# Fitting a Nanobody to a STAS/SEC14 Domain Protein

The target was a STAS/SEC14 domain-containing protein from Flavobacteriaceae. Its site combined a strand and loop near the N-terminus with a helical surface bearing both charged and nonpolar side chains. All structures and binding effects described here were inferred by computation, not observed in experiments.

Target sequence: MEKVYSLNFGNLIFYENYVVSIVNEGVEFKKEENDVLLQIARKHFGNIPYGFISYRMYSYSVDPMVYKESSQEENIKAIAIVSSKEVNNLSFEIEKLFFSKELQHFEQLDEAVNWIKNILDSYRPKKAI

Starting nanobody (VHH) sequence: QVQLVESGGGSVQAGGSLRLSCAASGTTRLIYNIGWFRQAPGKEREGVAALNTKSGDTYYADSVKGRFTVSLDNAKNTVYLQMNSLKPEDTALYYCAASLADVLENWEPEEIDYWGQGTQVTVSA

Predicted structure:
């Protein structure tokens, strides 16, 4: 665990090339919340390609239009959604329509981390012959 | 996006008082901490006072405890710094500052997301 940001609406946990967000119970996650996440992530990662993990430990609402904005972030290469429930299958399909990059759902955090790392490996410089 | 505008700076003799104001506008509901820094000529910018916008918890630098009071008017989105018993050493450019994360226990320049342009406070002997 590298750095933790405690925000009004949740926590961000930054690692070398991915960030985990944990949004608080009952939050309405809209454009303004997403703008804060993007602002902090840009400051932290600079030009480094990174992955974003939404770790949905609590119940909150997400405006799926935020993923359209997140698709415009050059350095976000993938979004993983981690939830132990199937209750958001329709929500996941809607979110996927708005995000033009890799987006996938997992039940366990370590699965999401492994998937993110595999995707990010493709953005590393190739080894010399 | 948040904008911060300071006012209330000026010149005062040692022992006097001033009240600084900082009006916040924009998406202020997401500000976690708001407060004040200062920078004297030739010195680094240092934290002065801050507060948590929800709990009202406060931070003060040791050099100003008992003399300065930070407060917030939520209805006007305005933070104040009441400065009493002013000393020549308090002479500085005073900046309003806001953070999106909880940094009250580490009120340092690198943790700040939004800065005002500053207001000058000059304390003559």
């Amino acid at each position: 665990m590298e750095k933790v940001y405690s925000l009004n609406f949740g926590n961000l946990i930054f690692y070398e090339n991915y960030v985990v967000s944990i949004v608080n119970e009952g939050v309405e996650f809209k454009k303004e919340e997403n703008d804060v996440l993007l602002q902090i992530a840009r400051k932290h990662f600079g030009n480094i390609p990174y992955g974003f993990i939404s770790y949905r430990m609590y119940s909150y609402s997400v405006d799926p239009m935020v993923y359209k904005e997140s698709s415009q972030e050059e350095n976000i290469k993938a979004i993983a959604i981690v939830s132990s429930k199937e209750v958001n299958n329709l929500s996941f399909e809607i979110e996927k329509l708005f995000f033009s990059k890799e987006l996938q759902h997992f039940e366990q955090l370590d699965e999401a981390v492994n998937w993110i790392k595999n995707i990010l490996d493709s953005y590393r410089p190739k080894k010399a012959i | 996006q948040v904008q911060l505008v300071e006012s209330g700076g000026g010149s005062v003799q040692a022992g006097g008082s001033l009240r600084l104001s900082c009006a916040a506008s924009g998406t202020t509901r997401l500000i976690y901490n708001i407060g004040w820094f200062r920078q004297a000529p030739g010195k680094e910018r240092e934290g002065v006072a801050a507060l948590n916008t929800k709990s009202g918890d406060t931070y003060y630098a040791d050099s100003v405890k008992g003399r300065f009071t930070v407060s917030l008017d939520n209805a006007k989105n305005t933070v104040y710094l009441q400065m009493n018993s002013l000393k020549p050493e308090d002479t500085a450019l005073y900046y309003c500052a806001a953070s999106l994360a909880d940094v009250l226990e580490n009120w340092e320049p690198e943790e700040i997301d939004y800065w005002g342009q500053g207001t000058q406070v000059t304390v003559s002997a």

Residues are numbered sequentially along each chain, not by an antibody scheme. Each step mutated the working design, meaning the best binder so far.

## Step 1. L30E/Y32F

In the binder's CDR1, L30 rested against target F9, E32 and V36, while Y32 lay along target S6, L7 and N8. The binder with L30E/Y32F was predicted to be a far weaker hit than the working design. It could not be placed reliably on the target. A carboxylate probably suited neither nonpolar F9 and V36 nor acidic E32, although the lost tyrosine hydroxyl may also have mattered.

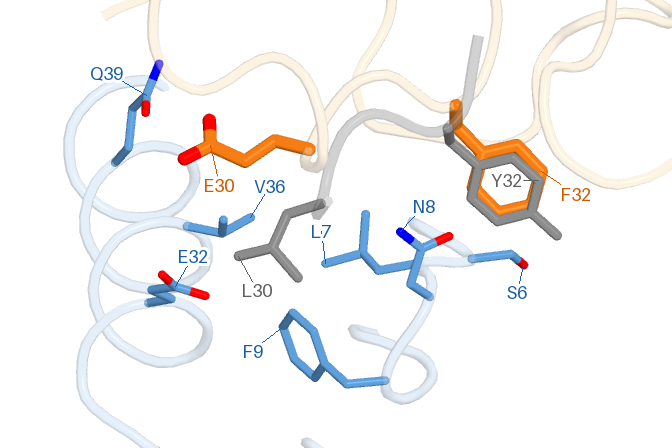
L30E/Y32F near target S6, L7, N8, F9, E32 and V36, with old side chains gray, new ones orange and target residues blue. In every panel, a dashed line is a polar contact in that particular model; only those that persist from model to model count as bonds in the text.

## Step 2. L100T

L100, in CDR3, touched target V36. The L100T variant was expected to bind much more weakly than the working design, and its position on the target became uncertain. Threonine, shorter and more polar, presumably could not replace leucine's hydrophobic contact.

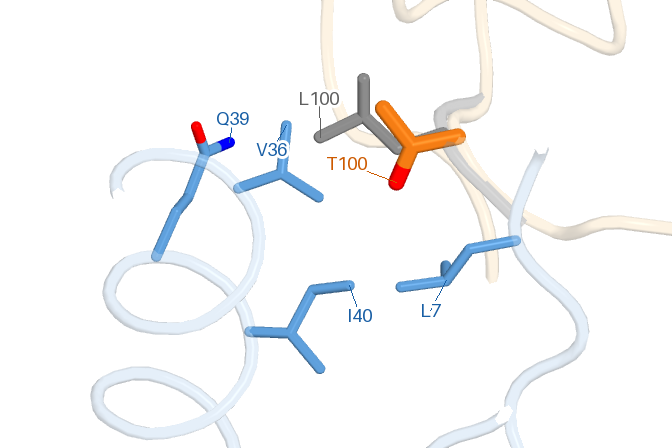
L100T laid onto the earlier pose, beside target L7, V36, Q39 and I40.

## Step 3. L30Q/E110D

The binder was changed at L30, which met target F9, E32 and V36, and at CDR3 residue E110, which had a backbone hydrogen bond with target K43. Severe impairment of predicted binding followed, with no dependable model of the complex. A polar residue at position 30 was again a plausible cause, but its effect could not be separated from that of E110D.

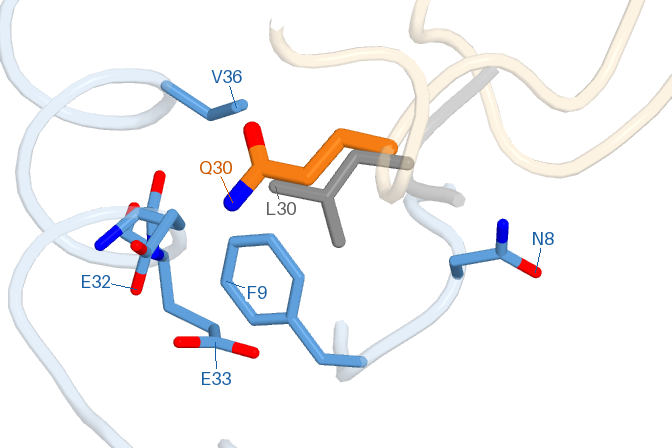
L30Q laid onto the earlier pose, beside target F9, E32, E33 and V36.

## Step 4. A101V

A101, in CDR3, sat against target Y5. With A101V, the binder was modelled as a weaker hit than the working design. Valine reached target L7 as well as Y5, and binder L30 now touched target E33, but binder R29 came close to the like-charged target K30. That repulsion, or crowding by the branched valine, may have outweighed the added contacts.

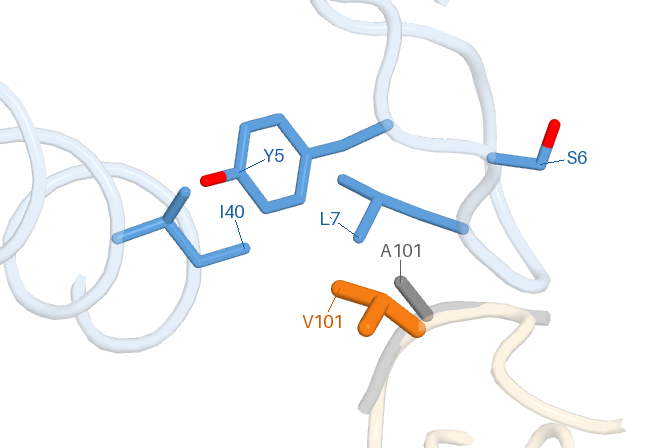
A101V with target Y5, S6, L7 and I40.

## Step 5. R29D

R29, in CDR1, formed salt bridges with target E32 and E33 and a backbone hydrogen bond with target N8. The R29D variant was predicted to show far weaker binding than the working design. No credible binding mode emerged, probably because reversing the charge turned attraction to the glutamates into repulsion.

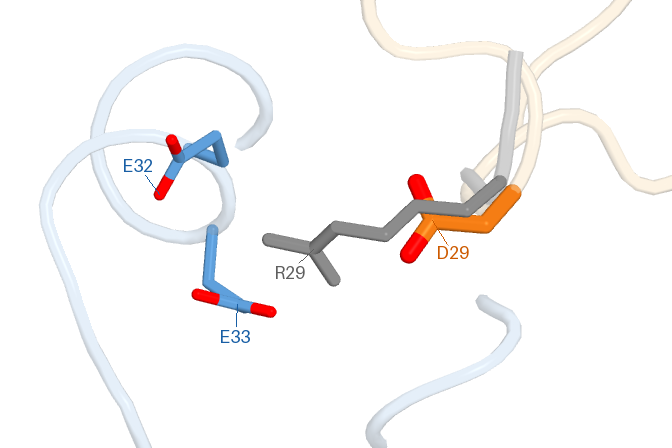
R29D with target E32 and E33.

## Step 6. R29Y/A101V

These mutations replaced R29, the partner of target N8, E32 and E33, and A101, the neighbor of target Y5. The computed result was a large loss of binding, with no settled orientation. Tyrosine could not form arginine's salt bridges, which likely compounded the cost seen for A101V alone.

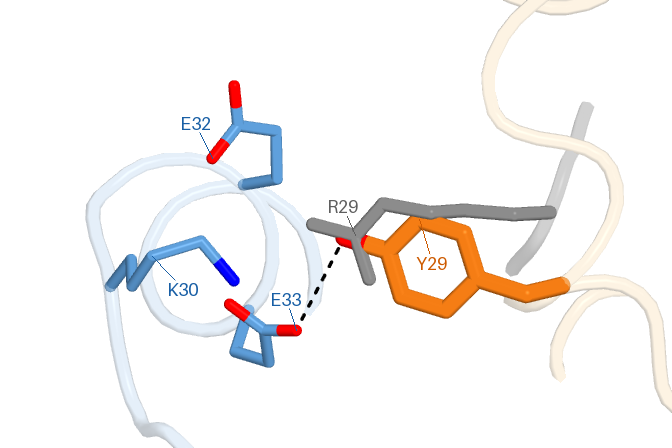
R29Y with target K30, E32 and E33.

## Step 7. R29H/I112L

R29 paired with target E32 and E33, whereas I112 in CDR3 only grazed target K43. The binder carrying R29H/I112L was predicted to be a much weaker hit than the working design, and its interface was unresolved. Histidine, shorter and mostly uncharged at neutral pH, was probably a poor partner for the glutamates, though I112L may have contributed.

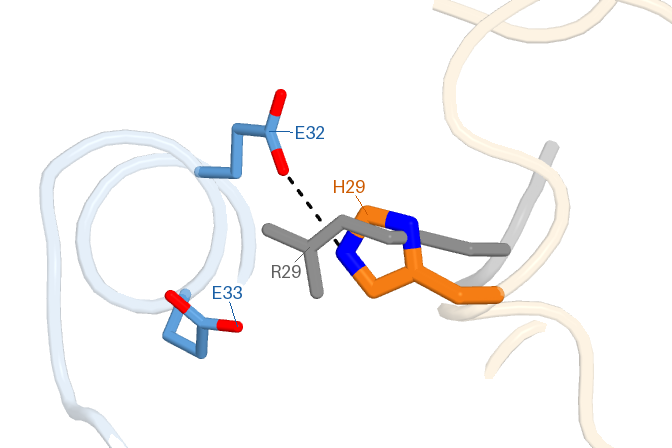
R29H with target E32 and E33.

## Step 8. L30F

The working design was still the starting nanobody, with L30 against target F9, E32 and V36. The L30F variant was expected to bind more strongly and became the working design.

Phenylalanine kept those contacts and added target E33, suggesting that its broad ring filled the space between loop and helix more fully. Elsewhere, target K43 gained a backbone hydrogen bond with binder I112 and a salt bridge with binder D113, while binder I31 lost its backbone hydrogen bond to target N8.

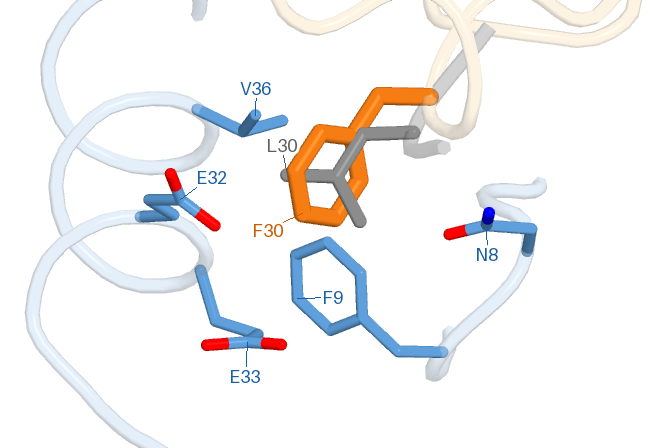
L30F with target N8, F9, E32, E33 and V36.

## Step 9. L100F

The binder was changed at L100, which now touched target I40 as well as V36. Predicted binding fell sharply, and no trustworthy placement remained. Phenylalanine preserved hydrophobicity, so the likely difficulty was fitting a larger, rigid ring against this part of the helix.

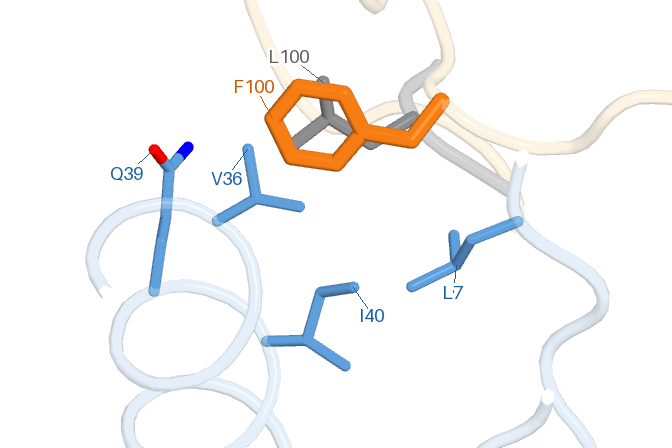
L100F with target L7, V36, Q39 and I40.

## Step 10. R29N/P109E

R29 still engaged target N8, E32 and E33, while P109 in CDR3 had no lasting target contact. The binder with R29N/P109E was computed to be a weaker hit than the working design. N29 kept the backbone hydrogen bond to N8 but lost the salt bridges, the likeliest cost. E109 found no steady partner, though removing proline could have altered the loop.

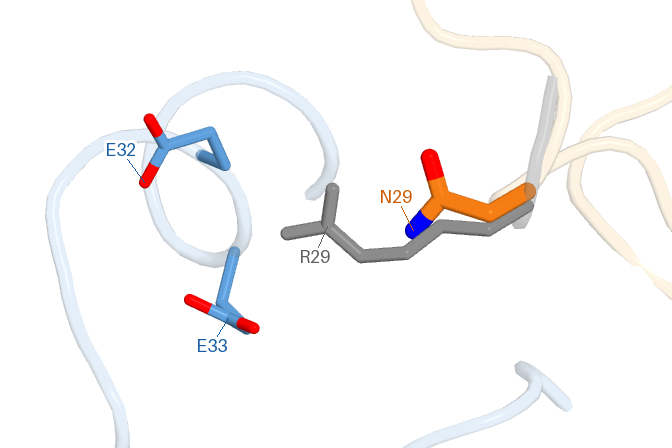
R29N with target E32 and E33.

## Step 11. F30N/N33D

F30 nestled among target F9, E32, E33 and V36, while binder N33, also in CDR1, made no consistent contact. The F30N/N33D variant was predicted to bind far more weakly than the working design, and its complex was poorly defined. Losing the nonpolar ring was a plausible cause, with the added charge a possible contributor.

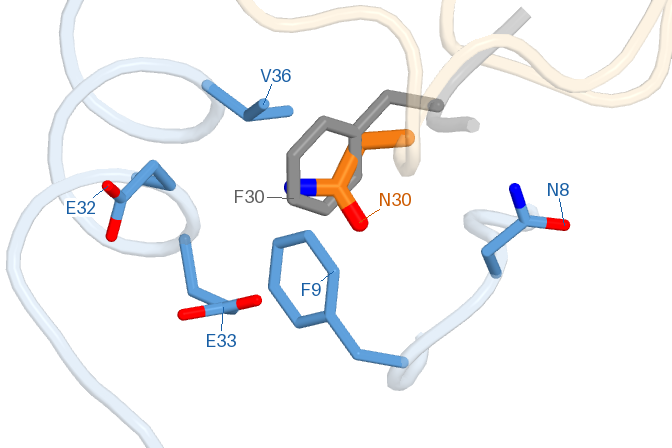
F30N with target N8, F9, E32, E33 and V36.

## Step 12. L100R

Arginine replaced the leucine lying against target V36 and I40. What followed was a major impairment of modelled binding, without a reliable bound arrangement. Together with the threonine and phenylalanine results, this suggested a need for a medium-sized aliphatic side chain.

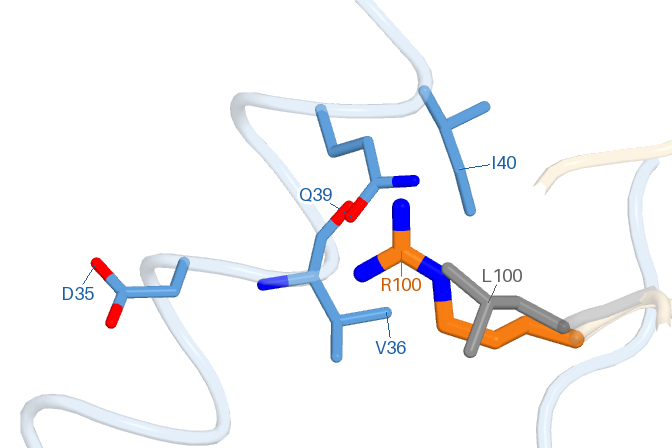
L100R laid onto the earlier pose, beside target D35, V36, Q39 and I40.

## Step 13. T27R/N52S

T27 in CDR1 only brushed target E32, and N52 in CDR2 had no regular target partner. The binder with T27R/N52S was predicted to be a stronger hit than the working design, and both mutations were carried forward.

R27 lay against target E32 and formed a salt bridge with target D35, while S52 made no stable contact. Better charge pairing with the acidic helix was the likely explanation, although neither mutation was tested alone.

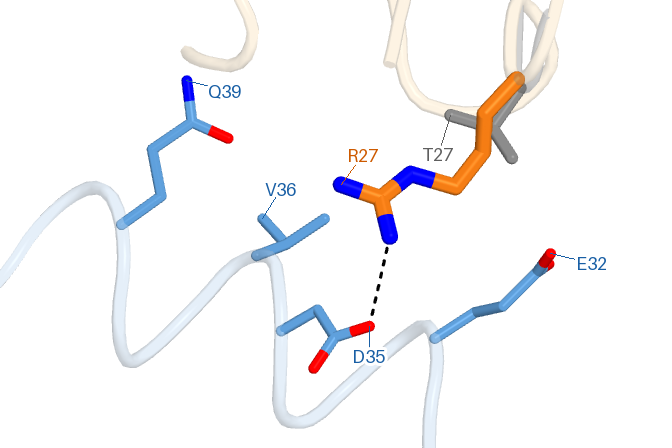
T27R with target E32, D35, V36 and Q39.

## Step 14. R29V/I31T

R29 bridged to target E32 and E33, and I31 in CDR1 lightly touched target N8. The R29V/I31T variant was expected to show much weaker binding than the working design. V29 retained only the backbone hydrogen bond to N8, and T31 had no persistent contact, though binder L100 now reached target Q39. Lost salt bridges were again the probable cause, with the share of I31T unknown.

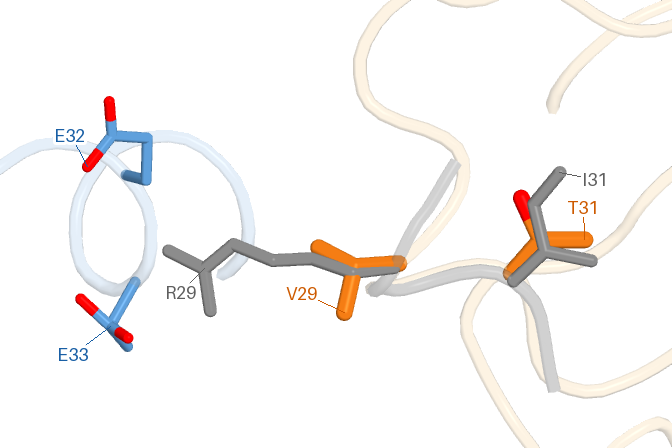
R29V/I31T with target E32 and E33.

## Step 15. R27M/K54S

The binder was changed at R27, which engaged target E32 and D35, and at K54 in CDR2, which skimmed target N8. Computed binding dropped steeply. Neither new residue held a contact, and the binder shifted, losing the contact of its Y32 with target S6 and the backbone hydrogen bond of its I112 with target K43. Removing positive charge may have loosened its hold on the acidic helix, but either mutation could have contributed.

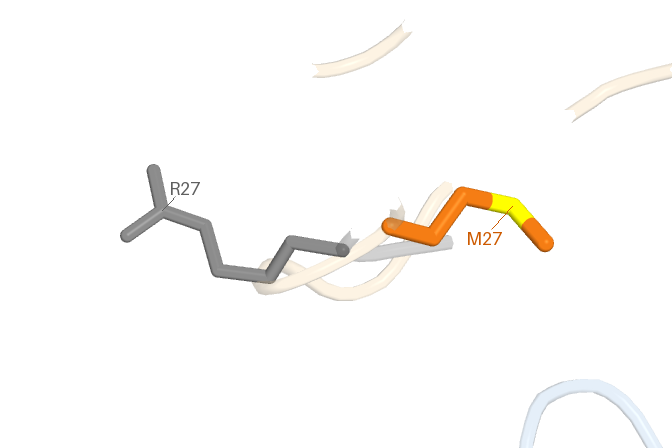
R27M with the old binder laid onto the new pose and no target residue near enough to draw.

## Step 16. F30V

F30 contacted target F9, E32, E33 and V36 and by now had a backbone hydrogen bond to target N8. With F30V, the binder was modelled as a far weaker hit than the working design. Valine reached only E32 and V36. Binder I112 and D113 lost their bonds to target K43, although binder K54 settled against N8. Nonpolar character alone seemed insufficient at position 30, where size also appeared to matter.

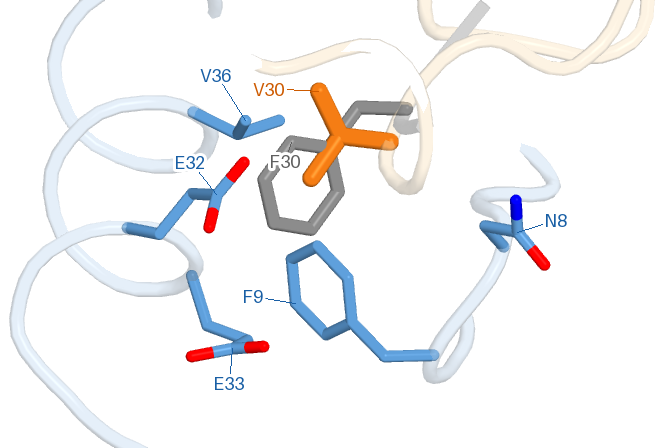
F30V with target N8, F9, E32, E33 and V36.

## Step 17. D113Y

D113, in CDR3, formed a salt bridge with target K43. The D113Y variant was predicted to bind more strongly than the working design and replaced it.

Tyrosine gave up the salt bridge but spread across target Q39, I40 and K43. Binder L100 also gained contact with Q39, while target Y5 gained contact with binder V103 and a hydrogen bond with binder E111. A closer fit across CDR3 probably outweighed the lost charge pair.

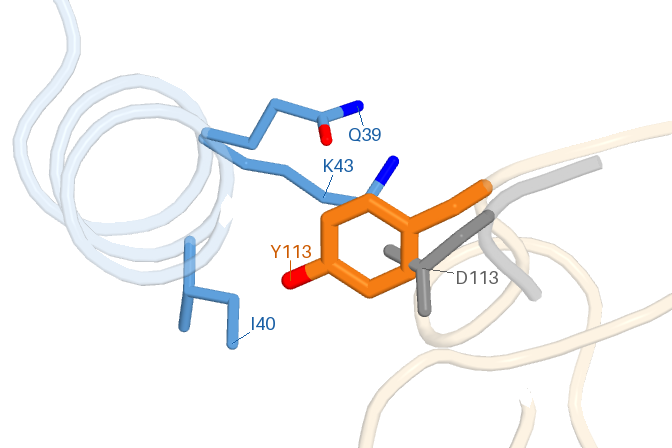
D113Y with target Q39, I40 and K43.

## The resulting design

The best design carried T27R/L30F/N52S/D113Y. It was predicted to bind far better than the starting nanobody, and its interface was modelled with confidence.

Final sequence: QVQLVESGGGSVQAGGSLRLSCAASGRTRFIYNIGWFRQAPGKEREGVAALSTKSGDTYYADSVKGRFTVSLDNAKNTVYLQMNSLKPEDTALYYCAASLADVLENWEPEEIYYWGQGTQVTVSA

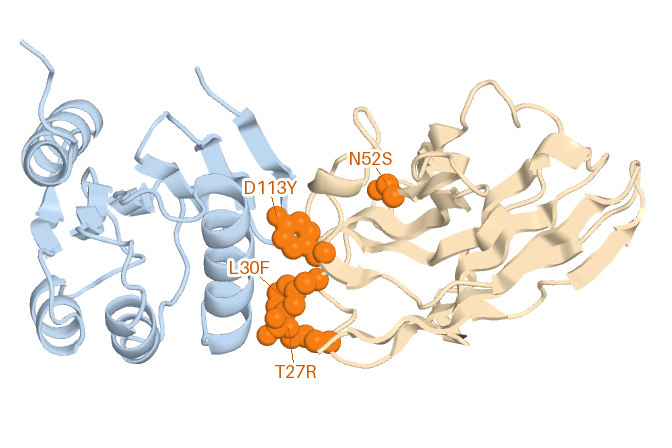
The final complex, with the target pale blue, the binder pale orange and side chains differing from the start as orange spheres.

## What the target wanted

In CDR1, the predictions favored arginines at positions 27 and 29, facing the target's acidic E32, E33 and D35, and a large hydrophobic residue at position 30, with phenylalanine the best tried against target F9 and V36. In CDR3, they favored leucine at 100 and tyrosine at 113 along the helix, and a small alanine at 101 beside target Y5. The backbone pairing of binder D102 with target S6 and the contacts of binder Y32 were present at both start and finish, but neither was tested in isolation.

The changes to avoid, by these predictions, were neutral or acidic residues at 29, small or polar ones at 30, polar or aromatic ones at 100, added bulk at 101 and, less certainly, loss of the charge at 27.